The target is 30S ribosomal protein S30: MKIEIKSKNIDLTENLQRHIARQIEFGLGRLSRHIRKVSVRLADINGPRGGVDQYCQLIISMDQLPDVLIEDTASDLTFAVNRAADRASRTVSRKIRQSRQFAPMAPMDQLG

The starting antibody Fv, numbered sequentially along its heavy (H:) and light (L:) chains, is: VH: QVQLQESGPGLVKPSQTLSLTCSFSGFSLGDNGPSIGWIRQPSGKGLEWLAYILWNDNKNYNPSLKSRLTISKDTSKNQVSLKITSVTAADTAVYFCARGLLLPPFYWGQGTLVTVSS VL: DIQMTQSTSSLSASVGDRVTITCRASQRIDDYLAWYQQKPGKAVKLLIYYADSLFSGVPSRFSGSGSGTDYTLTISSLQQEDFATYFCQQGYSNSVTFGQGTKLEIK

Predicted starting complex, target first:
């Protein structure tokens, strides 16, 4: 599972980058055989006064399933990433489960 | 499956307020997820981003138009609305809603034409 | 604002041709670039995101490349359904901007 991390208007130190990669791996690592890539985009967004300005976008490139987009915004960058990763894990798991619901059954297993 | 559909008045007189609604399905703003944005396209011209709103009610507006724009949401109805005050002929355009912001919108509505004319 | 320039407004080509459409940003946009297809009366379709990532369900004849300020959409073997307008979009700045579009017409 490849993880790409980029930011704008945020000082993305090596330590912070490693921490974010660990958070993504913790949330999505058990699903890694279904995931080709996780793209992480972080930004300090210009919004109206009122406080929430740390943006996290995850794009999860799936193997044989549509991509999953998760967006989250919070006052704390690490919290935004954690919540986005958790939500991504739940969404990816649901899509995998739904895809198996419609998979054709093998004819030999269904001798009726 | 994600689907977005715009609705609007078709024809609006100058100085009036233009109201647009985006109805969407296949996701919910209550799921701590996506943003909904508005983009417009005058005939034969380029696309212009207008505003977006997040699930937690955070909003961003195109600075050149900010004083005339209001974006709002109704999470229970899966709707996002945009109002543009004091319209002129320059506001004649096809208006699109779309999911996704700051990074490429992934899902666009079909667009709705609004003409500002006396 | 970051200006996005598509120097060609219209391009004529035949089915089977390889077509290249270009987009230039007024400053570096660090791969925050998308390509869209627009047909009259149809929804705008995302083709390429992050400069070179193919969106799910888009035919593999479409590809994106480029970096910094210069970006390219390529259609390797044009099909009848590919005649449309194509535009680029940057998402690097907080104010989203788009190229003016390139109309791809049948020769």
């Amino acid at each position: 599972m490849k993880i790409e991390i980029k930011s704008k208007n945020i000082d993305l130190t090596e330590n912070l980058q490693r921490h974010i990669a660990r958070q993504i791996e913790f949330g999505l690592g058990r699903l890694s055989r279904h995931i080709r890539k996780v793209s992480v985009r972080l930004a300090d967004i210009n919004g109206p006064r009122g406080g929430v300005d740390q943006y996290c976008q995850l794009i999860i490139s799936m193997d044989q399933l549509p991509d999953v987009l998760i967006e989250d915004t919070a006052s704390d960058l690490t919290f935004a990433v954690n919540r986005a990763a958790d939500r991504a894990s739940r969404t990816v798991s649901r899509k995998i489960r739904q895809s198996r619901q419609f998979a054709p059954m093998a004819p030999m297993d269904q001798l009726g | 499956q994600v689907q977005l559909q715009e609705s609007g008045p078709g024809l609006v007189k100058p100085s009036q307020t233009l109201s647009l609604t985006c109805s969407f399905s296949g996701f919910s703003l209550g799921d701590n997820g996506p943003s909904i944005g508005w983009i417009r396209q005058p005939s034969g011209k380029g696309l212009e981003w207008l505003a977006y709103i997040l699930w937690n009610d955070n909003k961003n507006y195109n600075p050149s138009l900010k004083s005339r724009l209001t974006i709002s949401k109704d999470t229970s109805k899966n709707q996002v609305s945009l109002k543009i005050t004091s319209v002129t002929a320059a506001d004649t355009a096809v208006y699109f809603c779309a999911r996704g912001l700051l990074l490429p919108p992934f899902y666009w509505g079909q667009g709705t034409l609004v003409t500002v004319s006396s | 604002d970051i200006q996005m320039t598509q120097s060609t407004s219209s391009l004529s080509a035949s089915v089977g041709d390889r077509v290249t459409i270009t987009c230039r940003a007024s400053q570096r946009i660090d791969d925050y670039l998308a390509w869209y297809q627009q047909k009259p009366g149809k929804a705008v379709k995302l083709l390429i995101y992050y400069a070179d990532s193919l969106f799910s369900g888009v035919p593999s004849r479409f590809s994106g490349s480029g970096s910094g300020t210069d970006y390219t959409l390529t259609i390797s073997s044009l099909q009848q359904e590919d005649f449309a307008t194509y535009f680029c979009q940057q998402g690097y700045s907080n104010s989203v901007t788009f190229g003016q579009g390139t109309k791809l017409e049948i020769k």

All structures and binding effects here are model predictions, and experiments might show something different.

What happens when H:W55V, H:L103D, H:F106Q and L:Y32F are made together? H:Trp55 rests on target Arg83, H:Leu103 on Arg41 and Gln57, H:Phe106 on Ile59 and Leu69, and L:Tyr32 on Arg41. The result is a large predicted loss, so the starting design remains the running best. The variant has no reliable bound position, but placing polar groups where H:Leu103 and H:Phe106 supply nonpolar packing is a plausible cause.

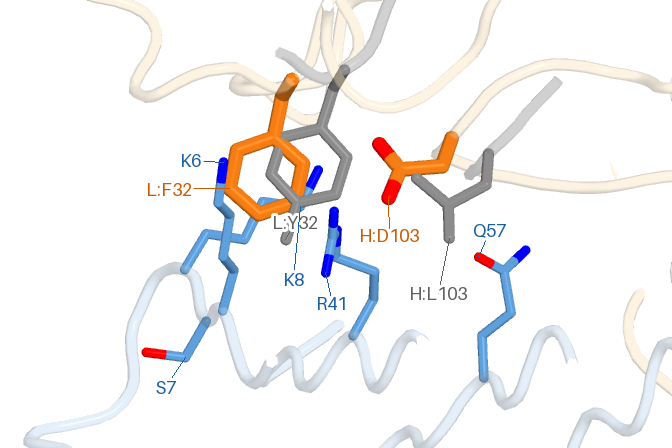
L:Y32F and H:L103D, with old side chains gray, new ones orange, and target residues, including Arg41 and Gln57, blue. The close-ups each come from a single predicted structure, whose polar contacts are dashed; the description keeps to bonds found in a majority of the models.

How does the design respond to H:G33P, H:P34R, H:N58D and L:Y32F? H:Gly33 grazes target Glu71 and Arg87, H:Pro34 grazes Glu71, H:Asn58 hydrogen-bonds to the Val52 backbone, and L:Tyr32 lies against Arg41. A large predicted loss follows, and the changes are dropped. No dependable complex emerges. Glycine and proline strongly affect backbone shape, so the first heavy-chain loop may be distorted.

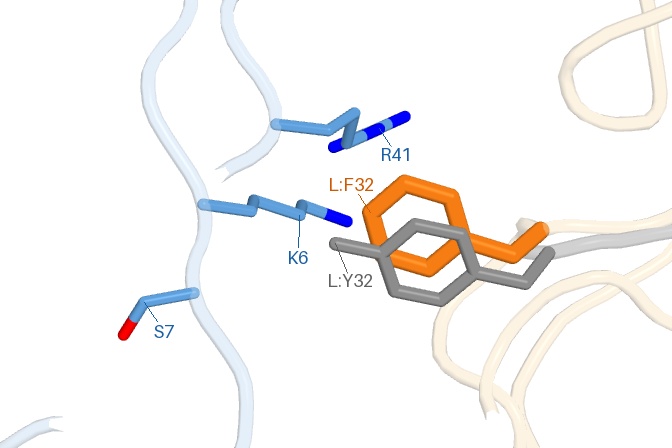
L:Y32F, overlaid on the earlier design's pose, near target Lys6, Ser7 and Arg41.

What do H:Y52F, H:L102Y, L:Y49E and L:Y92W do? H:Tyr52 has no lasting contact, H:Leu102 touches target Ile45 and Tyr55, and L:Tyr49 touches Ile59. L:Tyr92 meets target Lys8 through packing and a backbone hydrogen bond. This step brings a large predicted loss and is discarded. The new contacts are uncertain, though a charged glutamate would probably suit the nonpolar target Ile59 poorly.

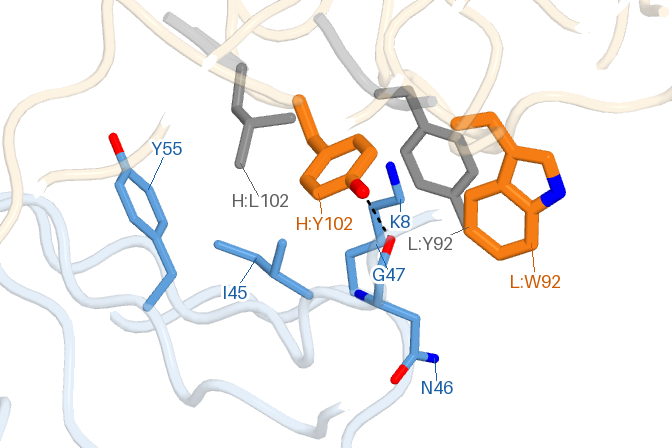
H:L102Y and L:Y92W with target Lys8, Ile45 and Tyr55.

How do H:L54W, H:L103I, L:Y32R and L:N94S fare? H:Leu54 sits against target Thr73, H:Leu103 against Arg41 and Gln57, and L:Tyr32 against Arg41, while L:Asn94 brushes Lys8 and Ile45. The predicted loss is large, and the starting design stands. The variant cannot be placed with confidence. Repulsion between L:Arg32 and the target's basic Arg41 and Lys6 is one possible explanation.

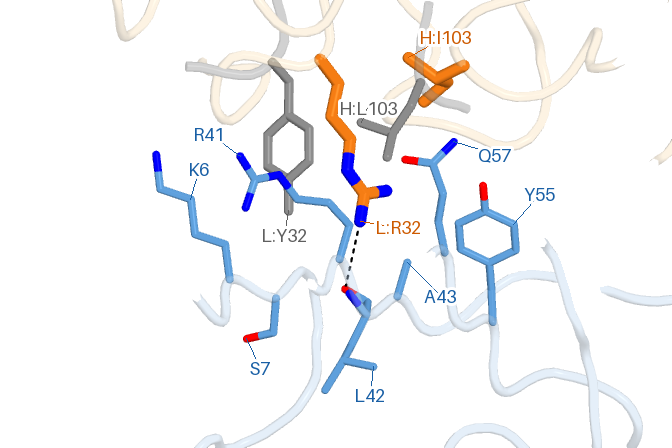
L:Y32R and H:L103I with target Lys6, Arg41, Tyr55 and Gln57.

What comes of H:G33D, H:P34G, H:W55G and H:L103F? H:Gly33 and H:Pro34 lightly touch target Glu71, and the glycine also grazes Arg87. H:Trp55 leans on target Arg83, and H:Leu103 on Arg41 and Gln57. Together the changes give a predicted gain, and all four pass into the running best.

H:Asp33 now lies against target Arg87 and forms a salt bridge with it. H:Phe103 covers target Arg41, Tyr55 and Gln57, and its backbone hydrogen-bonds to Gln57. H:Gly34 only brushes Glu71, and H:Gly55 has no stable contact. Nearby, H:Asn32 trades its backbone bond to target Arg87 for one to the Thr73 backbone. H:Leu101 picks up target Tyr55 and Glu71, while H:Leu102 leaves Ile45 and Tyr55. The charge pairing and broader aromatic surface probably help, although no single change can be credited.

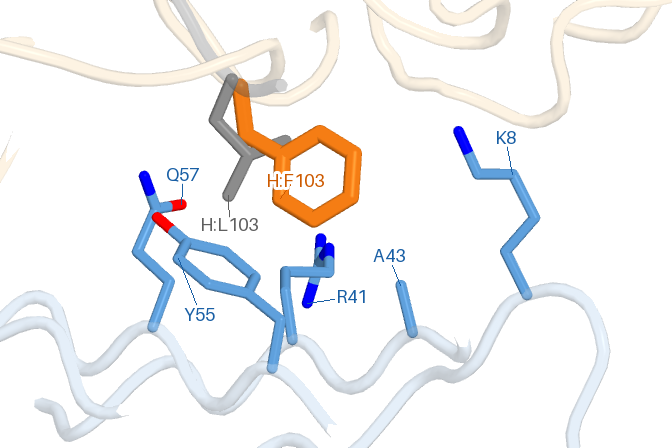
H:L103F with target Arg41, Ala43, Tyr55 and Gln57.

What is the effect of H:N32D, H:L54I, L:Y49L and L:S53D? H:Asn32 hydrogen-bonds to target Asp72, pairs backbones with Thr73 and touches Arg83, while H:Leu54 skims Ile45 and Thr73. L:Tyr49 rests on target Ile59 and bonds to Ser61, and L:Ser53 bonds to Lys37. The set is rejected with a large predicted loss. There is no trustworthy structure to inspect, but H:Asp32 could repel target Asp72.

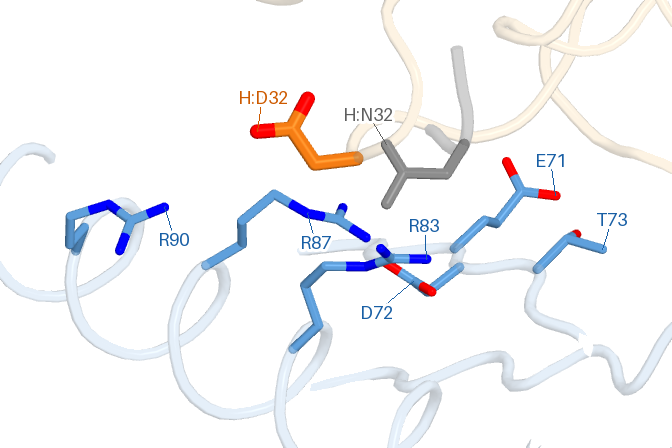
H:N32D, overlaid on the earlier design's pose, near target Asp72, Thr73, Arg83 and Arg87.

What if H:N32D comes with H:L54N, H:N58D and H:F103A? H:Asn32 and H:Leu54 have the contacts just described, H:Asn58 hydrogen-bonds to target Asp53, and H:Phe103 spans Arg41, Tyr55 and Gln57. A large predicted loss leaves the running best unchanged. The binding geometry is unresolved. Both new aspartates would face target aspartates, and alanine gives up the ring's packing, so several causes are plausible.

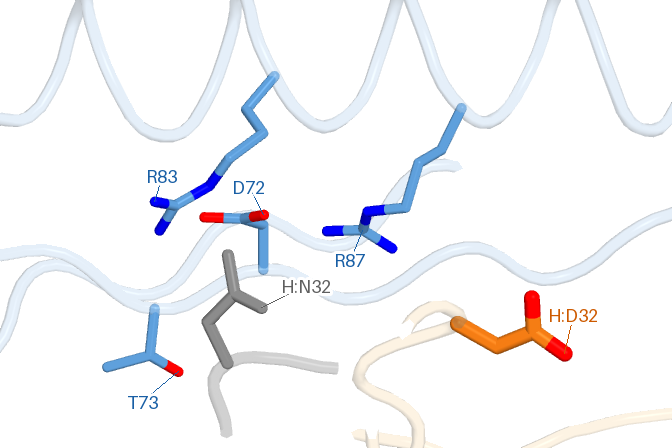
H:N32D, superimposed on the earlier design's pose, with target Asp72, Thr73, Arg83 and Arg87.

Where do H:Y107H and L:Y50L take the design? H:Tyr107 hydrogen-bonds to the backbone of target Asp67, while L:Tyr50 lies across Ser39, Arg41 and Ile59 and bonds to Gln57. Predicted binding stays about level, and the pair is not kept. H:His107 makes no lasting contact, and L:Leu50 retains only target Arg41. The bond from H:Leu101 to target Glu71 also disappears, as does the packing of L:Tyr92 against Lys8. The contacts do not explain why so much can go at so little cost.

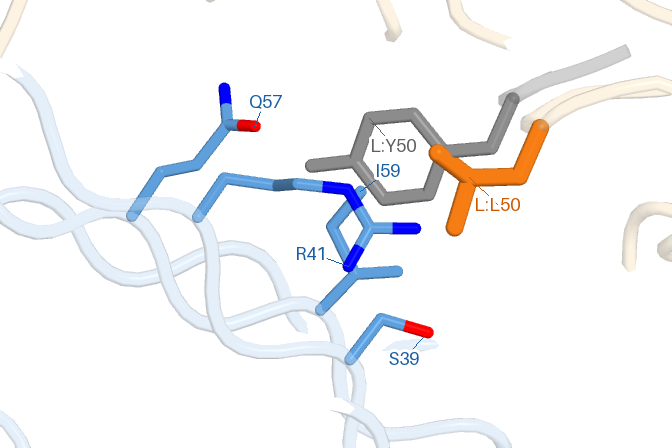
L:Y50L with target Ser39, Arg41, Gln57 and Ile59.

How does a step combining H:D33P, H:N58D, H:F103G and L:Y32F turn out? H:Asp33 pairs with target Arg87, H:Asn58 bonds to Asp53, and H:Phe103 covers Arg41, Tyr55 and Gln57. L:Tyr32 only skims target Lys6, Ser7, Lys8 and Arg41. It ends in a large predicted loss and is set aside. No convincing bound arrangement appears, perhaps because the salt bridge and the phenylalanine's packing at H:103 go together.

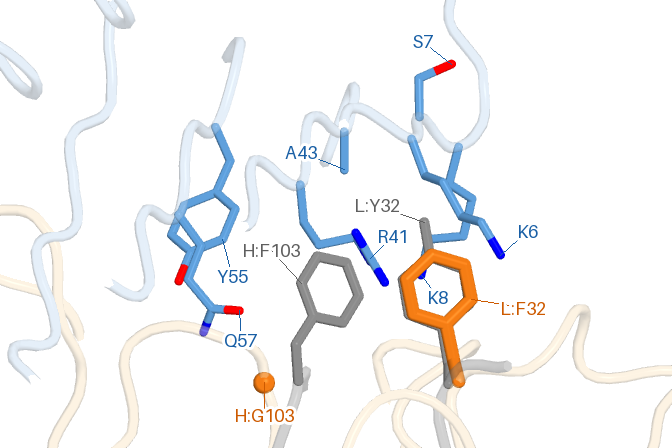
H:F103G and L:Y32F, overlaid on the earlier design's pose, near target Lys6, Arg41, Tyr55 and Gln57.

What follows from H:G34A, L:D31G, L:S56D and L:N94F? H:Gly34 grazes target Glu71, L:Asp31 forms a salt bridge with Lys6, and L:Asn94 brushes Lys8. L:Ser56 nestles against target Pro66 and Asp67, bonding to the latter's backbone. The running best holds, as the variant shows a large predicted loss. Its placement is unreliable, but it plausibly suffers from losing the salt bridge and putting an acid beside target Asp67.

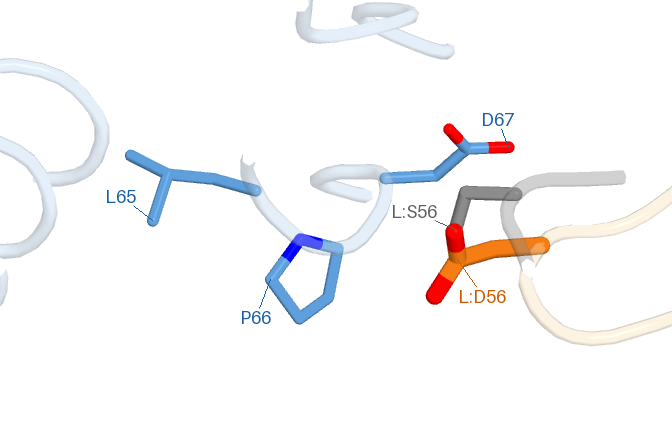
L:S56D with target Leu65, Pro66 and Asp67.

What about H:N32W with L:S56I? H:Asn32 engages target Asp72, Thr73 and Arg83, and L:Ser56 engages Pro66 and Asp67. This pair produces a large predicted loss and is dropped. New contacts cannot be assigned. Both changes replace a small hydrogen-bonding side chain with a bulkier, more hydrophobic one, which may fit these polar sites poorly.

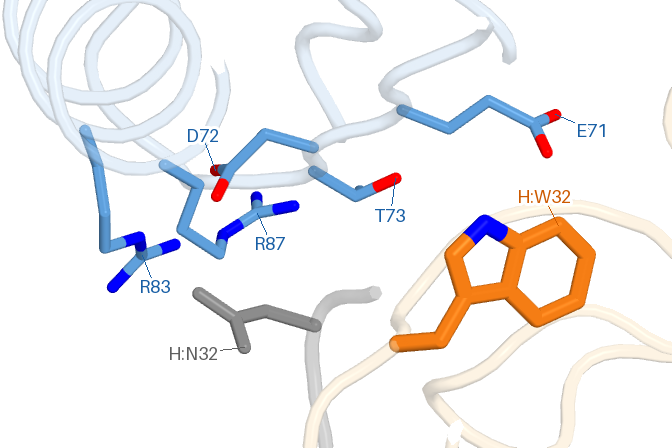
H:N32W, overlaid on the earlier design's pose, near target Asp72, Thr73 and Arg83.

How does the design fare with H:N32Y and H:F103Q? H:Asn32 bonds to target Asp72 and Thr73 and touches Arg83, while H:Phe103 lies over Arg41, Tyr55 and Gln57. The outcome is a predicted loss, so neither change stays. H:Tyr32 merely brushes target Glu71 and Arg87. H:Gln103 keeps the Tyr55 contact and its backbone bond to Gln57, but no longer packs against Arg41 or Gln57. H:Leu102 replaces H:Leu101 on target Tyr55, and H:Leu101 loses its bond to Glu71. Tyrosine seems unable to reproduce the asparagine's bonds, and glutamine appears to do only part of the ring's job.

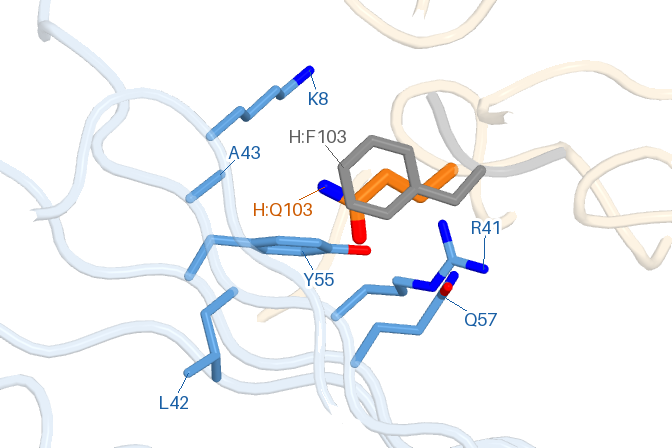
H:F103Q with target Arg41, Ala43, Tyr55 and Gln57.

What do H:P104H and L:D30E bring? H:Pro104 has no persistent target contact, and L:Asp30 only grazes target Lys6. They bring a predicted gain, and both join the running best. The backbone of L:Glu30 now hydrogen-bonds to Lys6, while H:His104 still lacks a steady partner. H:Phe103 adds packing against target Ala43 but loses its backbone bond to Gln57. H:Leu102 takes over target Tyr55 from H:Leu101, which also releases Glu71. The benefit may be indirect, through adjusted loop shapes, and cannot be assigned to either change alone.

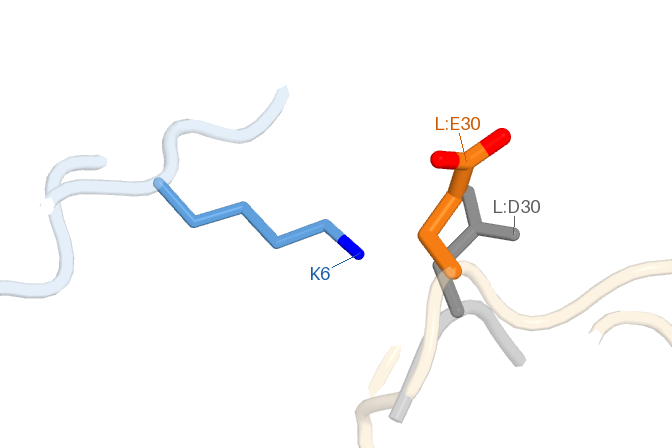
L:D30E with target Lys6.

What results from H:F103D and L:Y32F? H:Phe103 now covers target Arg41, Ala43, Tyr55 and Gln57, and L:Tyr32 rests on Arg41. A large predicted loss rules the pair out. No reliable complex is obtained. Aspartate might seem a natural partner for target Arg41, but this patch probably rewards broad packing more than an opposite charge.

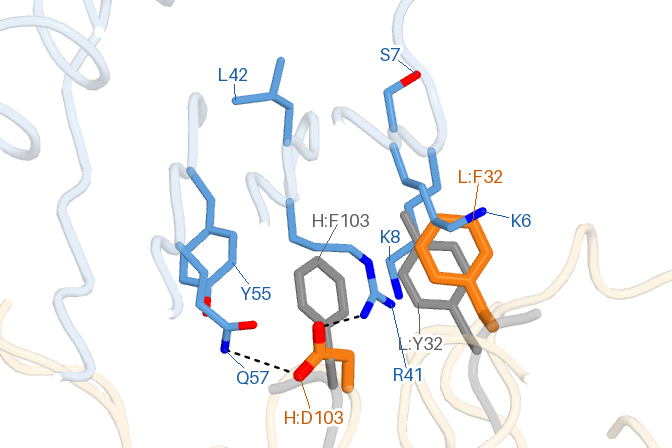
H:F103D and L:Y32F with target Lys6, Arg41, Tyr55 and Gln57.

How do H:D33F and L:D31K affect the design? H:Asp33 forms a salt bridge with target Arg87, as L:Asp31 does with Lys6. The predicted loss is large, and both aspartates stay. Although the variant's position is uncertain, neither replacement can preserve its salt bridge, and L:Lys31 would likely repel target Lys6.

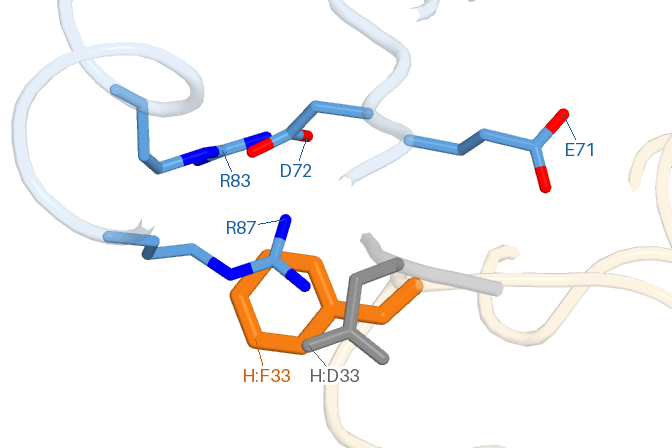
H:D33F with target Glu71, Asp72, Arg83 and Arg87.

What happens with H:D33G and H:F103D? H:Asp33 pairs with target Arg87, and H:Phe103 sits on Arg41, Ala43, Tyr55 and Gln57. This step gives a large predicted loss and is not adopted. Its contacts cannot be read reliably. The starting design forms a modelled complex with H:Gly33, which casts more suspicion on H:Asp103, though the missing salt bridge may contribute.

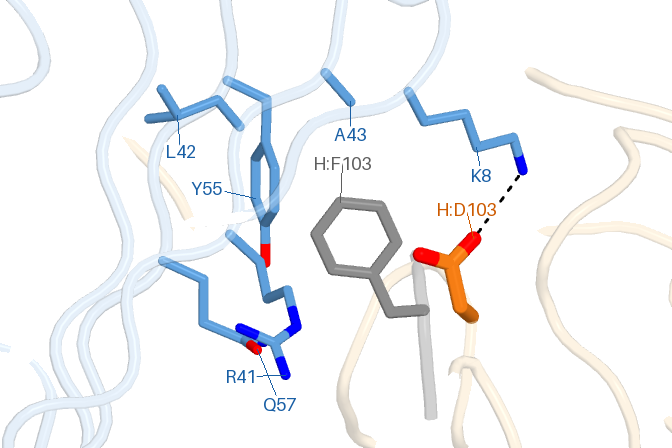
H:F103D with target Arg41, Ala43, Tyr55 and Gln57.

What does pairing H:F103G with L:E30D do? H:Phe103 covers the same target patch, and the backbone of L:Glu30 bonds to target Lys6. The answer is a large predicted loss, with no change to the running best. No bound position is well supported. Because earlier running bests tolerate L:Asp30, removal of the ring is the likelier cause.

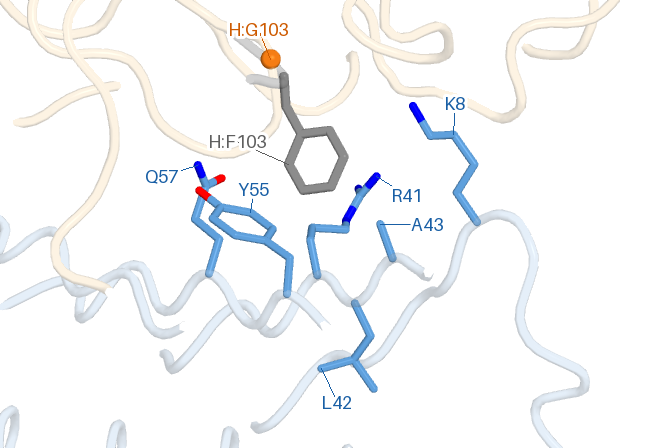
H:F103G, overlaid on the earlier design's pose, near target Arg41, Ala43, Tyr55 and Gln57.

The best design overall carries H:G33D, H:P34G, H:W55G, H:L103F, H:P104H and L:D30E. It shows a large predicted gain over the start, with moderate confidence in its modelled interface.

Its sequence is: VH: QVQLQESGPGLVKPSQTLSLTCSFSGFSLGDNDGSIGWIRQPSGKGLEWLAYILGNDNKNYNPSLKSRLTISKDTSKNQVSLKITSVTAADTAVYFCARGLLFHPFYWGQGTLVTVSS VL: DIQMTQSTSSLSASVGDRVTITCRASQRIEDYLAWYQQKPGKAVKLLIYYADSLFSGVPSRFSGSGSGTDYTLTISSLQQEDFATYFCQQGYSNSVTFGQGTKLEIK

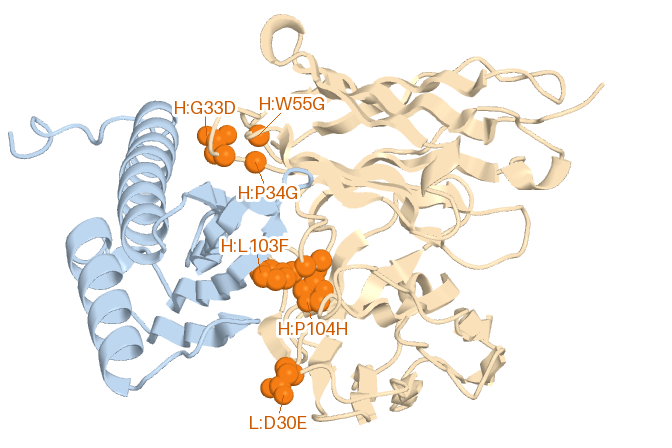
The whole final complex, with the target pale blue, the binder pale orange, and side chains that differ from the start as orange spheres.

Against this target, the predictions favor broad nonpolar packing on the strands, flanked by matched charges. At the center they favor phenylalanine at H:103 over target Arg41, Ala43, Tyr55 and Gln57, with H:Leu102 on Tyr55 and H:Phe106 on Ile59 and Leu69. On the flanks they favor acids at H:33 and L:31, facing target Arg87 and Lys6. Small, neutral polar residues appear to suit H:32, H:58 and L:56, near target Asp72, Asp53 and Asp67 respectively. The best design also keeps hydrogen bonds from H:Ser35 to target Glu71, H:Arg99 to Leu69 and L:Tyr92 to Lys8, whereas the tyrosines at H:107 and L:50 look replaceable.

The predictions disfavor tiny or polar side chains at H:103, bulky ones at H:32, acids beside the target's aspartates, and positive charges near its Lys6 and Arg41. Since every step combines changes, each of these preferences remains an inference.